Biochemist: The target is a biotin-requiring enzyme from Peptoniphilus, or possibly one domain of it.

Target sequence: MKSPLPGRIEEIRFKNGERVEEGSVVLILESMKMSIPLSAEKSGRIRYFVEDQEAVLRGEKLFIIEA

Starting antibody Fv: VH: QVQLPESGPRLVKPSETLSLTCSVSGESITAGNYTYTWIRQHPGKGLEWIGNIQNNGAVAYSPSLKTRLTISIDTSKNQFYLRLNSATAADTAVYYCARKGDVFFLTGGDDSDLQVWGQGTTVTVSS VL: DIVMTQSPLSLPVTPGEPASISCRSSQSLLDYFGYNNLDWYLQKPGQSPQLLIYLASNRLSGVPDRFSGSGSGTYFTLKISRVEAEDVGVYYCMQDDELPWTFGQGTKVEIK

Modelled complex:
Amino acid sequence: MKSPLPGRIEEIRFKNGERVEEGSVVLILESMKMSIPLSAEKSGRIRYFVEDQEAVLRGEKLFIIEA
Amino acid sequence: QVQLPESGPRLVKPSETLSLTCSVSGESITAGNYTYTWIRQHPGKGLEWIGNIQNNGAVAYSPSLKTRLTISIDTSKNQFYLRLNSATAADTAVYYCARKGDVFFLTGGDDSDLQVWGQGTTVTVSS
Amino acid sequence: DIVMTQSPLSLPVTPGEPASISCRSSQSLLDYFGYNNLDWYLQKPGQSPQLLIYLASNRLSGVPDRFSGSGSGTYFTLKISRVEAEDVGVYYCMQDDELPWTFGQGTKVEIK
């Protein structure tokens, strides 16, 4: 998943390699004082490309879900 | 209303650093959730994205320029900057700065703030 | 990186005739919110680029209604219903869905 907005990573909810279920909130993006939950689009093992509290641009790769 | 004049040397010698300034007038560079951008155009060619800086400190660089490129912001001067080290003749281009907004943050429907471009500045890299 | 491919690259037109420019992306430009992150720009001779269409189909304020954008996913079209002399220049599509941002090669529109 790529960031839909410029902002800051408010919270990362899993660890790299951890299994997540489709629809689980895996990351909270803060943008202009709003908290935007980002969910897994499928089940699998999550890998993050960003860290907690990191500033991000729109279109920046945030995480992938691997089978 | 918002304007983005580019400034800097028009002639750069090979191996030296290409340095440009974009001044933001009409609005504070810290206002809103805008992305500040450098784009260039080689003579007779198309547009090439160089990089972005967000007022929250996030930066991104074109992969082809990343090793030579620095984009920075000075909020007290209302400016953002381009530095391209080790310039070559291949860096000769018109350089544009631009500001890109996001529709999600537009209230009241004024889409004229969605994107603003500078007038461009020509930089020649030559001995 | 998302590759943007425009067609045609050169488009001679007769004034008053329609024109159509296509843009294909190597992957879907549909974002988390359901928007297609595809812009159309015109660069008139000797000028900076100017935004015409954002989010594939939305005309920027002050852009004449003879310009229209359409498409979704990986295929997009800019149409000019009746080309005027002031419409000459190079048209670019651009995606801002994913970094790095990428442009099409440009389509040069000129009066024949």
């Amino acid at each position: 998943m790529k960031s839909p907005l410029p902002g800051r990573i408010e919270e990362i909810r899993f660890k790299n390699g951890e299994r997540v279920e489709e629809g689980s909130v895996v990351l909270i993006l803060e943008s202009m004082k709003m908290s935007i939950p980002l969910s897994a689009e499928k089940s699998g093992r999550i890998r993050y490309f960003v860290e907690d509290q990191e500033a991000v641009l729109r279109g920046e790769k945030l995480f992938i879900i691997e089978a | 209303q918002v304007q983005l004049p580019e400034s800097g040397p028009r002639l750069v010698k090979p191996s030296e650093t290409l340095s440009l300034t974009c001044s933001v007038s009409g609005e504070s560079i810290t206002a809103g959730n805008y992305t500040y951008t450098w784009i260039r155009q080689h003579p007779g060619k198309g547009l090439e994205w160089i990089g972005n800086i967000q007022n929250n400190g996030a930066v991104a660089y074109s992969p082809s320029l990343k090793t030579r490129l620095t984009i920075s912001i000075d909020t007290s001067k209302n400016q953002f900057y381009l530095r391209l080290n080790s310039a070559t003749a291949a860096d000769t281009a018109v350089y544009y700065c631009a500001r890109k907004g996001d529709v999600f943050f537009l209230t009241g429907g004024d889409d004229s703030d969605l994107q603003v471009w500078g007038q461009g500045t020509t930089v020649t890299v030559s001995s | 990186d998302i590759v943007m491919t425009q067609s045609p690259l050169s488009l001679p037109v007769t004034p008053g005739e329609p024109a159509s420019i296509s843009c294909r992306s190597s992957q879907s430009l549909l974002d988390y919110f359901g928007y297609n992150n595809l812009d159309w720009y015109l660069q008139k001779p000797g000028q900076s680029p100017q935004l015409l269409i954002y989010l594939a189909s939305n005309r920027l304020s002050g852009v004449p209604d003879r310009f229209s954008g359409s498409g979704s996913g990986t295929y997009f079209t800019l149409k000019i219903s009746r080309v005027e002399a002031e419409d000459v220049g190079v048209y670019y599509c651009m995606q801002d869905d994913e970094l790095p941002w990428t442009f099409g090669q440009g389509t040069k529109v000129e009066i024949k």

Every structure here is predicted, and every binding outcome is inferred from those structures rather than measured.

The first round pairs heavy N33S with light W101Y, numbering sequentially along each chain. Heavy N33, in CDR-H1, touches target P6 and M32 and hydrogen-bonds to S31, while light W101, in CDR-L3, grazes target R58. What happens?

Structural biologist: Predicted binding is improved, and this becomes the working design. Heavy S33 keeps only the target M32 contact, and light Y101 hydrogen-bonds to the backbone of target R58. Heavy D102 also gains packing against target P6 and R58, while heavy N52 and Q54 leave target L57. Neither substitution can be credited alone.

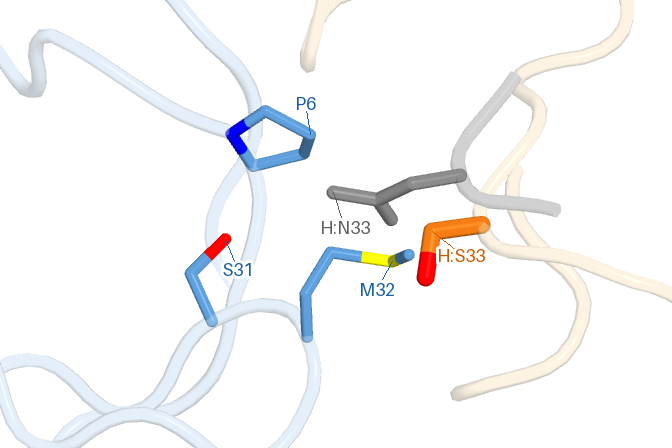
Heavy N33S is shown with the old side chain in gray, the new one in orange, and target P6, S31 and M32 in blue. The close-ups each come from a single predicted structure, whose polar contacts are dashed; some don't hold up in repeat predictions, and the text doesn't count them.

Biochemist: Light D96, in CDR-L3, lies against target R58 and forms a salt bridge with it. What does D96L do?

Structural biologist: It scores above the working design and is carried forward. The leucine only brushes target R58, which also loses its salt bridge to light D31. Burying charge is costly, so this arginine may have had more acidic neighbours than it needs.

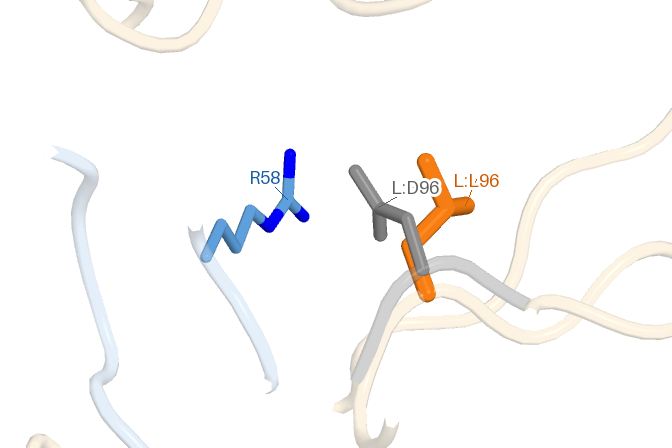
Light D96L is shown beside target R58.

Biochemist: Light Y32, in CDR-L1, contacts target M1, P4 and L38 and hydrogen-bonds to the backbone of P37 and S39. How does Y32S fare?

Structural biologist: It is predicted to bind far worse and is dropped. The model cannot place the antibody reliably, so there are no new contacts to read. Serine is probably too short to replace the ring or deliver its hydroxyl to the same spot.

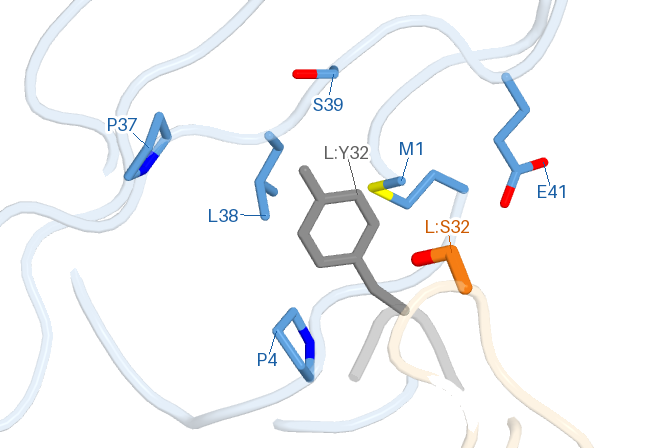
Light Y32S is shown with target M1, P4, P37, L38 and S39.

Biochemist: In the same loop, light D31 touches target P4, and light F33 touches target P4, L5 and I36. What about D31E with F33V?

Structural biologist: The pair scores far below the working design, with no dependable binding arrangement. Valine may cover too little of that hydrophobic patch, though the longer glutamate could also be responsible.

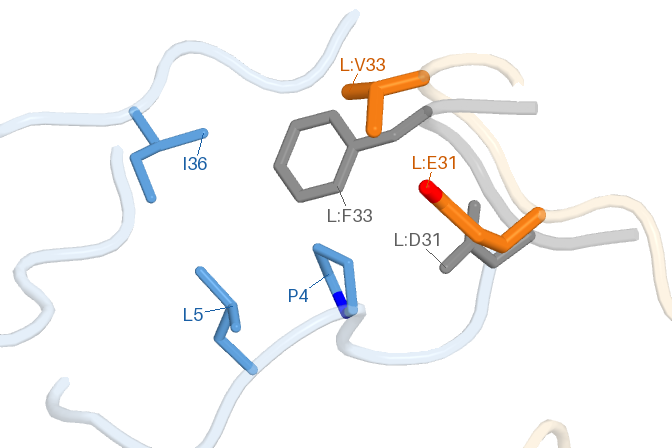
Light F33V and D31E are shown with target P4, L5 and I36.

Biochemist: Heavy D113, in CDR-H3, forms a salt bridge with target R58. What follows from D113G?

Structural biologist: Predicted binding is greatly reduced, so the aspartate stays. Glycine makes no stable target contact, and gains elsewhere, including a hydrogen bond from heavy N56 to the target G7 backbone, do not compensate. This charge may matter more than the one removed from light position 96, or glycine may loosen the loop.

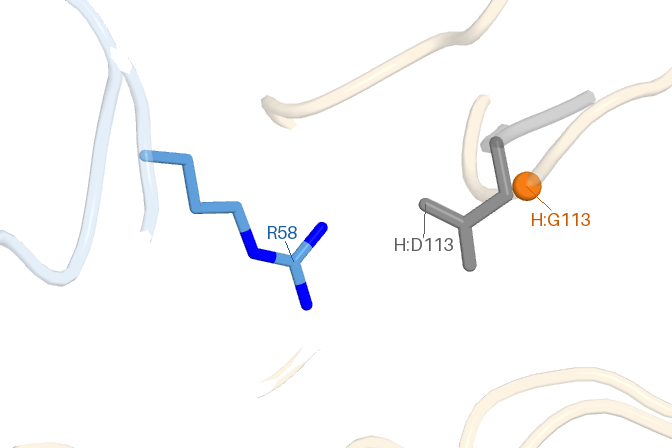
Heavy D113G is shown with target R58.

Biochemist: Suppose heavy A60L comes with light F33W. The alanine, in CDR-H2, just reaches target L57, and the phenylalanine covers target P4, L5 and I36.

Structural biologist: That design is much less likely to bind, by the model, and is set aside. No trustworthy complex emerges. Both substitutions add bulk, so crowding is plausible, but it could arise at either site.

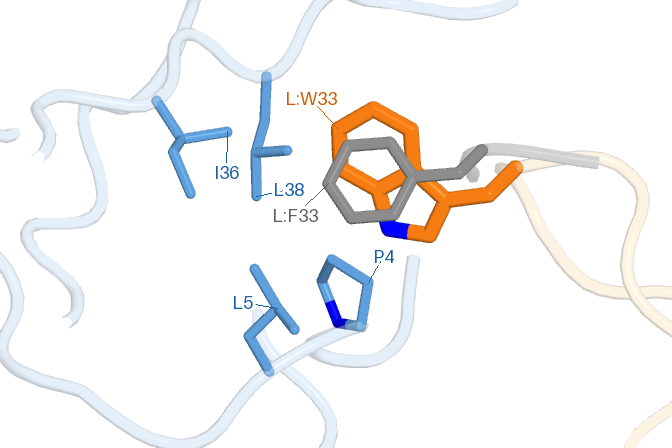
Light F33W is shown with target P4, L5, I36 and L38.

Biochemist: Light Y101 hydrogen-bonds to the backbone of target R58. What is the effect of Y101N?

Structural biologist: It is predicted to bind better and joins the working design. The asparagine has no lasting target contact. Elsewhere, heavy N52 regains target L57, heavy N56 hydrogen-bonds to the target G7 backbone, and light E98 forms a salt bridge with target K2. Heavy K100 also no longer sits near the like charge of target R58. A smaller residue may let the surrounding loops settle more favorably.

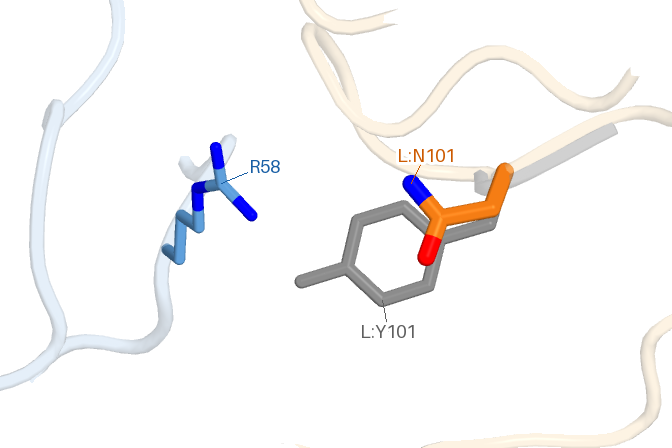
Light Y101N is shown with target R58.

Biochemist: Heavy S33 touches target M32, while light Y32 holds target M1, P4 and L38 and the backbone of P37 and S39. How do heavy S33W and light Y32M do together?

Structural biologist: They score far below the working design. The tryptophan still touches target M32, but the methionine keeps only target P4 and L38, without the hydrogen bonds. CDR-H3 also loses packing against target L5 and M34. Either substitution could account for the drop.

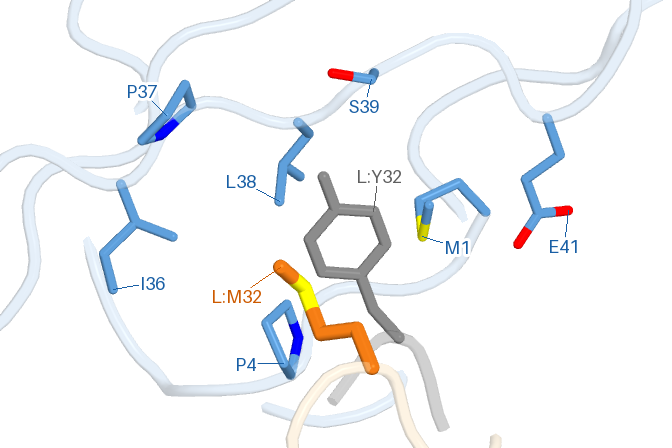
Light Y32M is shown with target M1, P4, I36, P37, L38 and S39.

Biochemist: Light L99, in CDR-L3, rests against target L57, G59 and E60, with a hydrogen bond between its backbone and that of G59. And L99F?

Structural biologist: Predicted binding is sharply reduced, and leucine stays. Phenylalanine touches the same residues but loses the hydrogen bond. Light Y32 also loses its bond to target P37, and light F33 leaves target I36. The larger ring may push the light chain out of position.

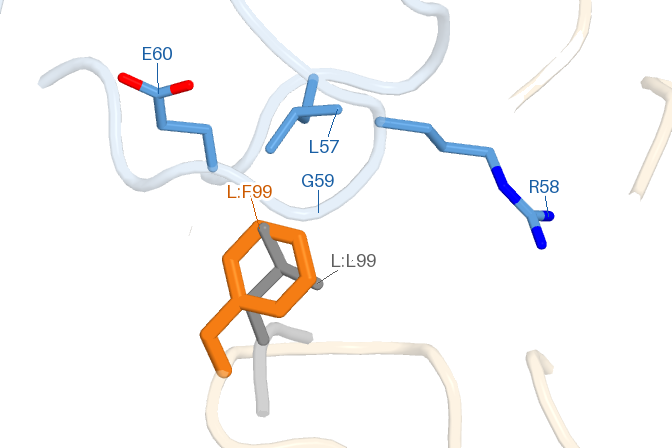
Light L99F is shown with target L57, R58, G59 and E60.

Biochemist: Heavy F105, in CDR-H3, lies across target L5, S31 and M32. What happens with F105A?

Structural biologist: It is predicted to bind worse and is not kept. Alanine only skims target M32, heavy S33 loses that residue, and heavy D102 loses both target L5 and its salt bridge with target R58. The ring probably steadies its neighbours as well as covering nonpolar surface.

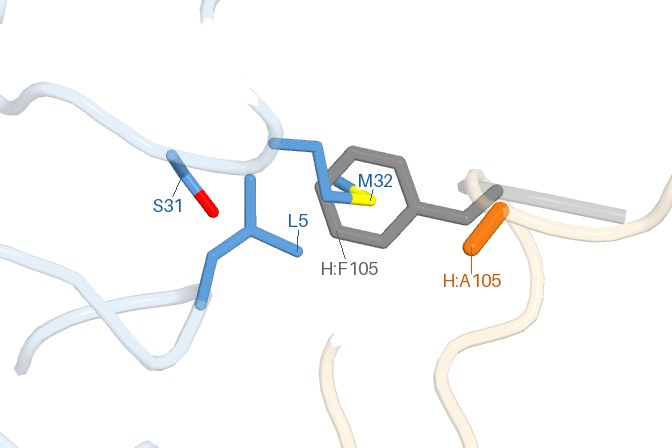
Heavy F105A is shown with target L5, S31 and M32.

Biochemist: This round combines heavy S33T with light F33M. The serine contacts target M32, and the phenylalanine contacts target P4, L5 and I36. What is the result?

Structural biologist: By the model, binding becomes much less likely. Threonine has no consistent target contact, and methionine keeps target P4 and L5 but misses I36. Light L96 gains target R58, while CDR-H3 loses packing against target L5 and S31. The thinner packing may explain it, but the two effects cannot be separated.

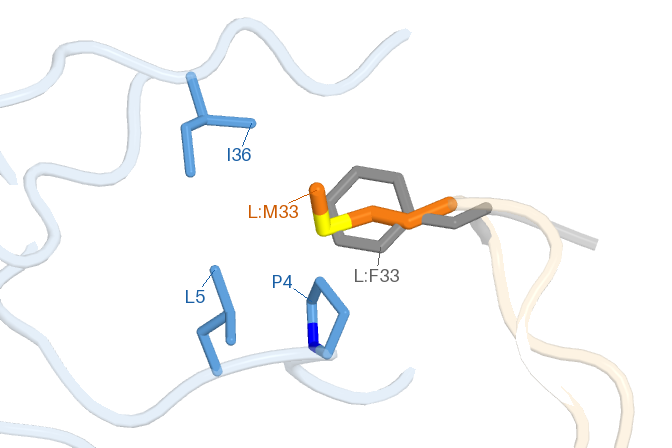
Light F33M is shown with target P4, L5 and I36.

Biochemist: Heavy Q54, in CDR-H2, sits against target P6. How does Q54L compare?

Structural biologist: Predicted binding is essentially unchanged, and the working design keeps glutamine. Leucine touches target P6 and L57, and heavy A60 also gains L57. However, heavy N52 loses target L57, heavy A58 loses target V56, and heavy N56 loses its bond to target G7. The gains and losses seem to cancel.

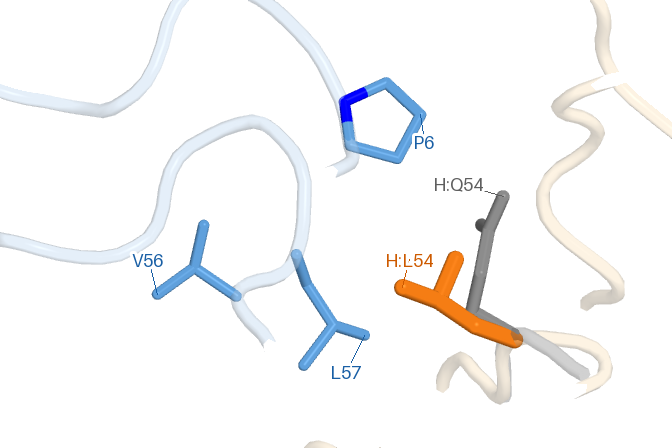
Heavy Q54L is shown with target P6, V56 and L57.

Biochemist: Nearby, heavy A58 meets target A55, V56 and L57. What does A58I do?

Structural biologist: It scores far below the working design. Isoleucine keeps target A55 and L57 but loses V56. Heavy N52 leaves target L57, heavy N56 loses target G7, and light L99 loses target E60. The branched side chain probably holds the loop away from a strand that alanine can approach closely.

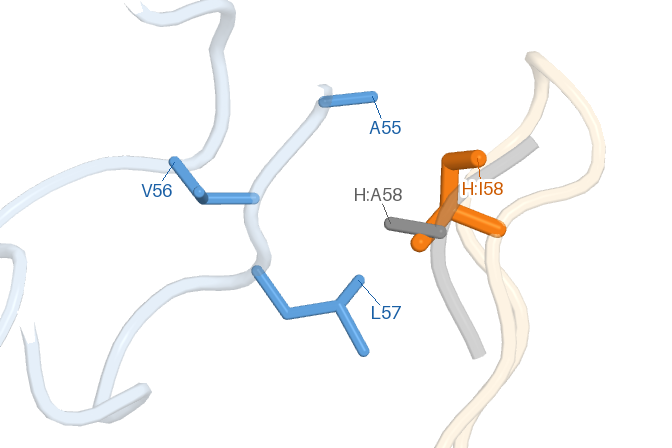
Heavy A58I is shown with target A55, V56 and L57.

Biochemist: What about light F33H alone, replacing the ring that covers target P4, L5 and I36?

Structural biologist: The design is predicted to bind much worse, so phenylalanine remains. Histidine retains only target P4. Light Y32 gains target E41 but loses P4 and its bond to P37. A smaller, more polar ring appears poorly suited to this hydrophobic patch.

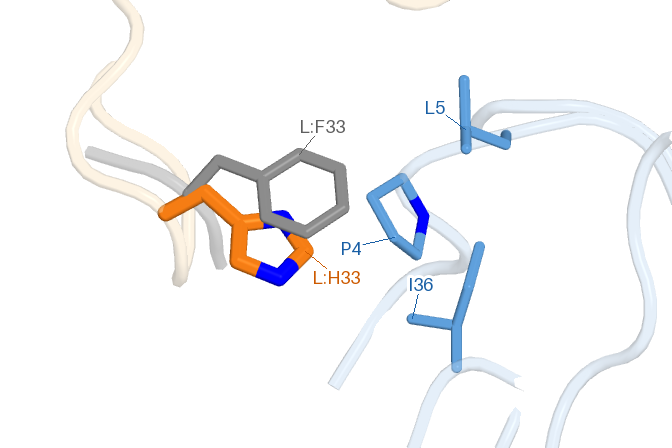
Light F33H is shown with target P4, L5 and I36.

Biochemist: And light Y32L alone? The tyrosine touches target M1, P4 and L38 and bonds to the backbone of P37 and S39.

Structural biologist: Predicted binding is reduced, and tyrosine stays. Leucine keeps target M1 and P4 but loses L38 and the hydrogen bonds. Its remaining hydrophobic contact may explain why the drop is milder than with serine, though that substitution is compared with an earlier working design.

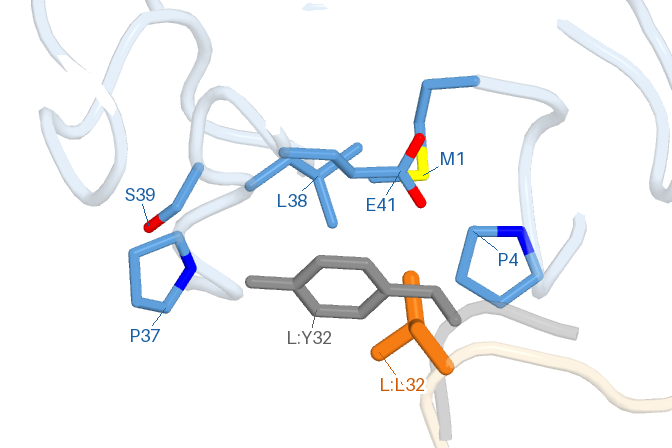
Light Y32L is shown with target M1, P4, P37, L38 and S39.

Biochemist: Now light Y32M replaces that same tyrosine, alongside light N37E in CDR-L1, where the asparagine hydrogen-bonds to target R58. How does the pair fare?

Structural biologist: It is far less likely to bind, by the model, and is not adopted. Glutamate forms a salt bridge with target R58. Methionine keeps target M1, P4 and L38 without the backbone bonds, and light F33 loses target I36. The missing hydrogen bonds fit the other results at light position 32, but added charge near the arginine could also contribute.

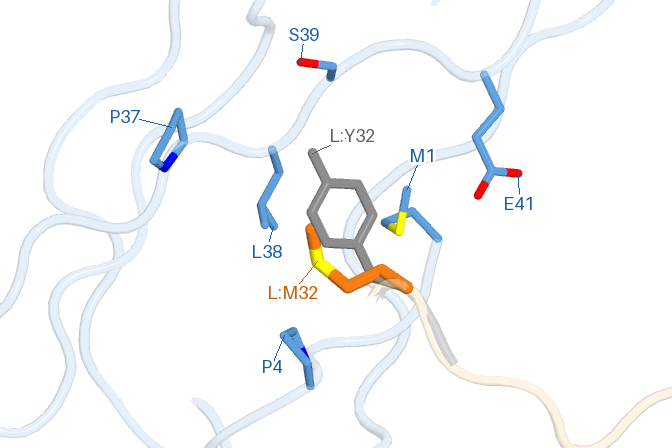
Light Y32M is shown with target M1, P4, P37, L38 and S39.

Biochemist: Heavy T35, in CDR-H1, has no persistent contact with the target. What does T35Y give?

Structural biologist: It scores far below the working design. Tyrosine reaches target R58, heavy Q54 gains target L57 and a bond to the V56 backbone, and heavy F104 gains target I36. Heavy N52 loses target L57, and heavy A58 loses target V56. These contacts do not explain so large a drop.

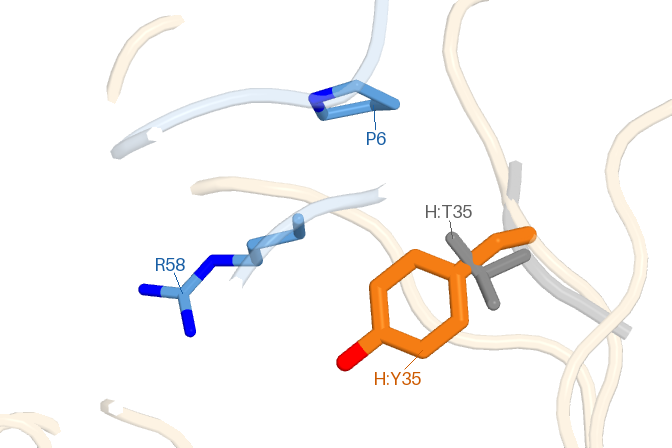
Heavy T35Y is shown with target P6 and R58.

Biochemist: Which design comes out best overall?

Structural biologist: The one carrying heavy N33S, light D96L and light W101N, the last reached by way of tyrosine. It is predicted to bind far better than the start, with moderate confidence in the modelled interface.

Its sequence: VH: QVQLPESGPRLVKPSETLSLTCSVSGESITAGSYTYTWIRQHPGKGLEWIGNIQNNGAVAYSPSLKTRLTISIDTSKNQFYLRLNSATAADTAVYYCARKGDVFFLTGGDDSDLQVWGQGTTVTVSS VL: DIVMTQSPLSLPVTPGEPASISCRSSQSLLDYFGYNNLDWYLQKPGQSPQLLIYLASNRLSGVPDRFSGSGSGTYFTLKISRVEAEDVGVYYCMQLDELPNTFGQGTKVEIK

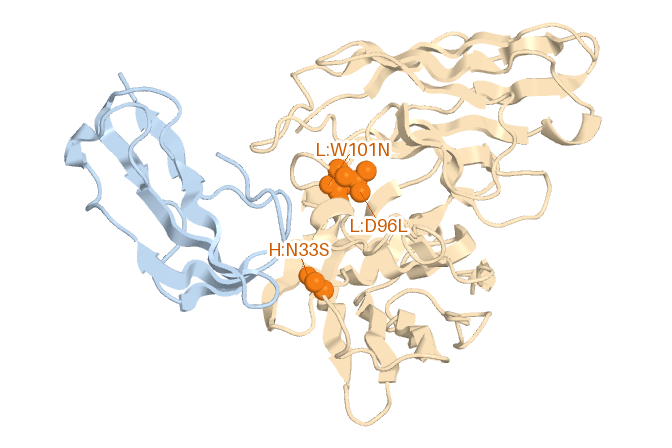
The whole final complex is shown with the target in pale blue, the binder in pale orange, and side chains that differ from the start as orange spheres.

Biochemist: So what does this target want from a binder?

Structural biologist: The predictions favor aromatic side chains over its hydrophobic surface: light F33 on target P4, L5 and I36, and heavy F105 on target L5 and M32. At light position 32 they favor tyrosine, which combines packing with hydrogen bonds to the target backbone. Around target L57, they favor a close fit, with a small alanine at heavy position 58 and leucine at light position 99.

Target R58 appears selective about its partners. The best model pairs it with heavy D102 and light N37, and heavy D113 seems worth keeping, although its salt bridge is not among the final contacts. Nearby, leucine is favored over aspartate at light position 96, and asparagine over a ring at light position 101. Acidic light D97 and E98 complement target K2.

The predictions argue against replacing the rings at light positions 32 and 33 or heavy position 105, and against adding bulk at heavy positions 35 and 58 or light position 99, even when new contacts appear.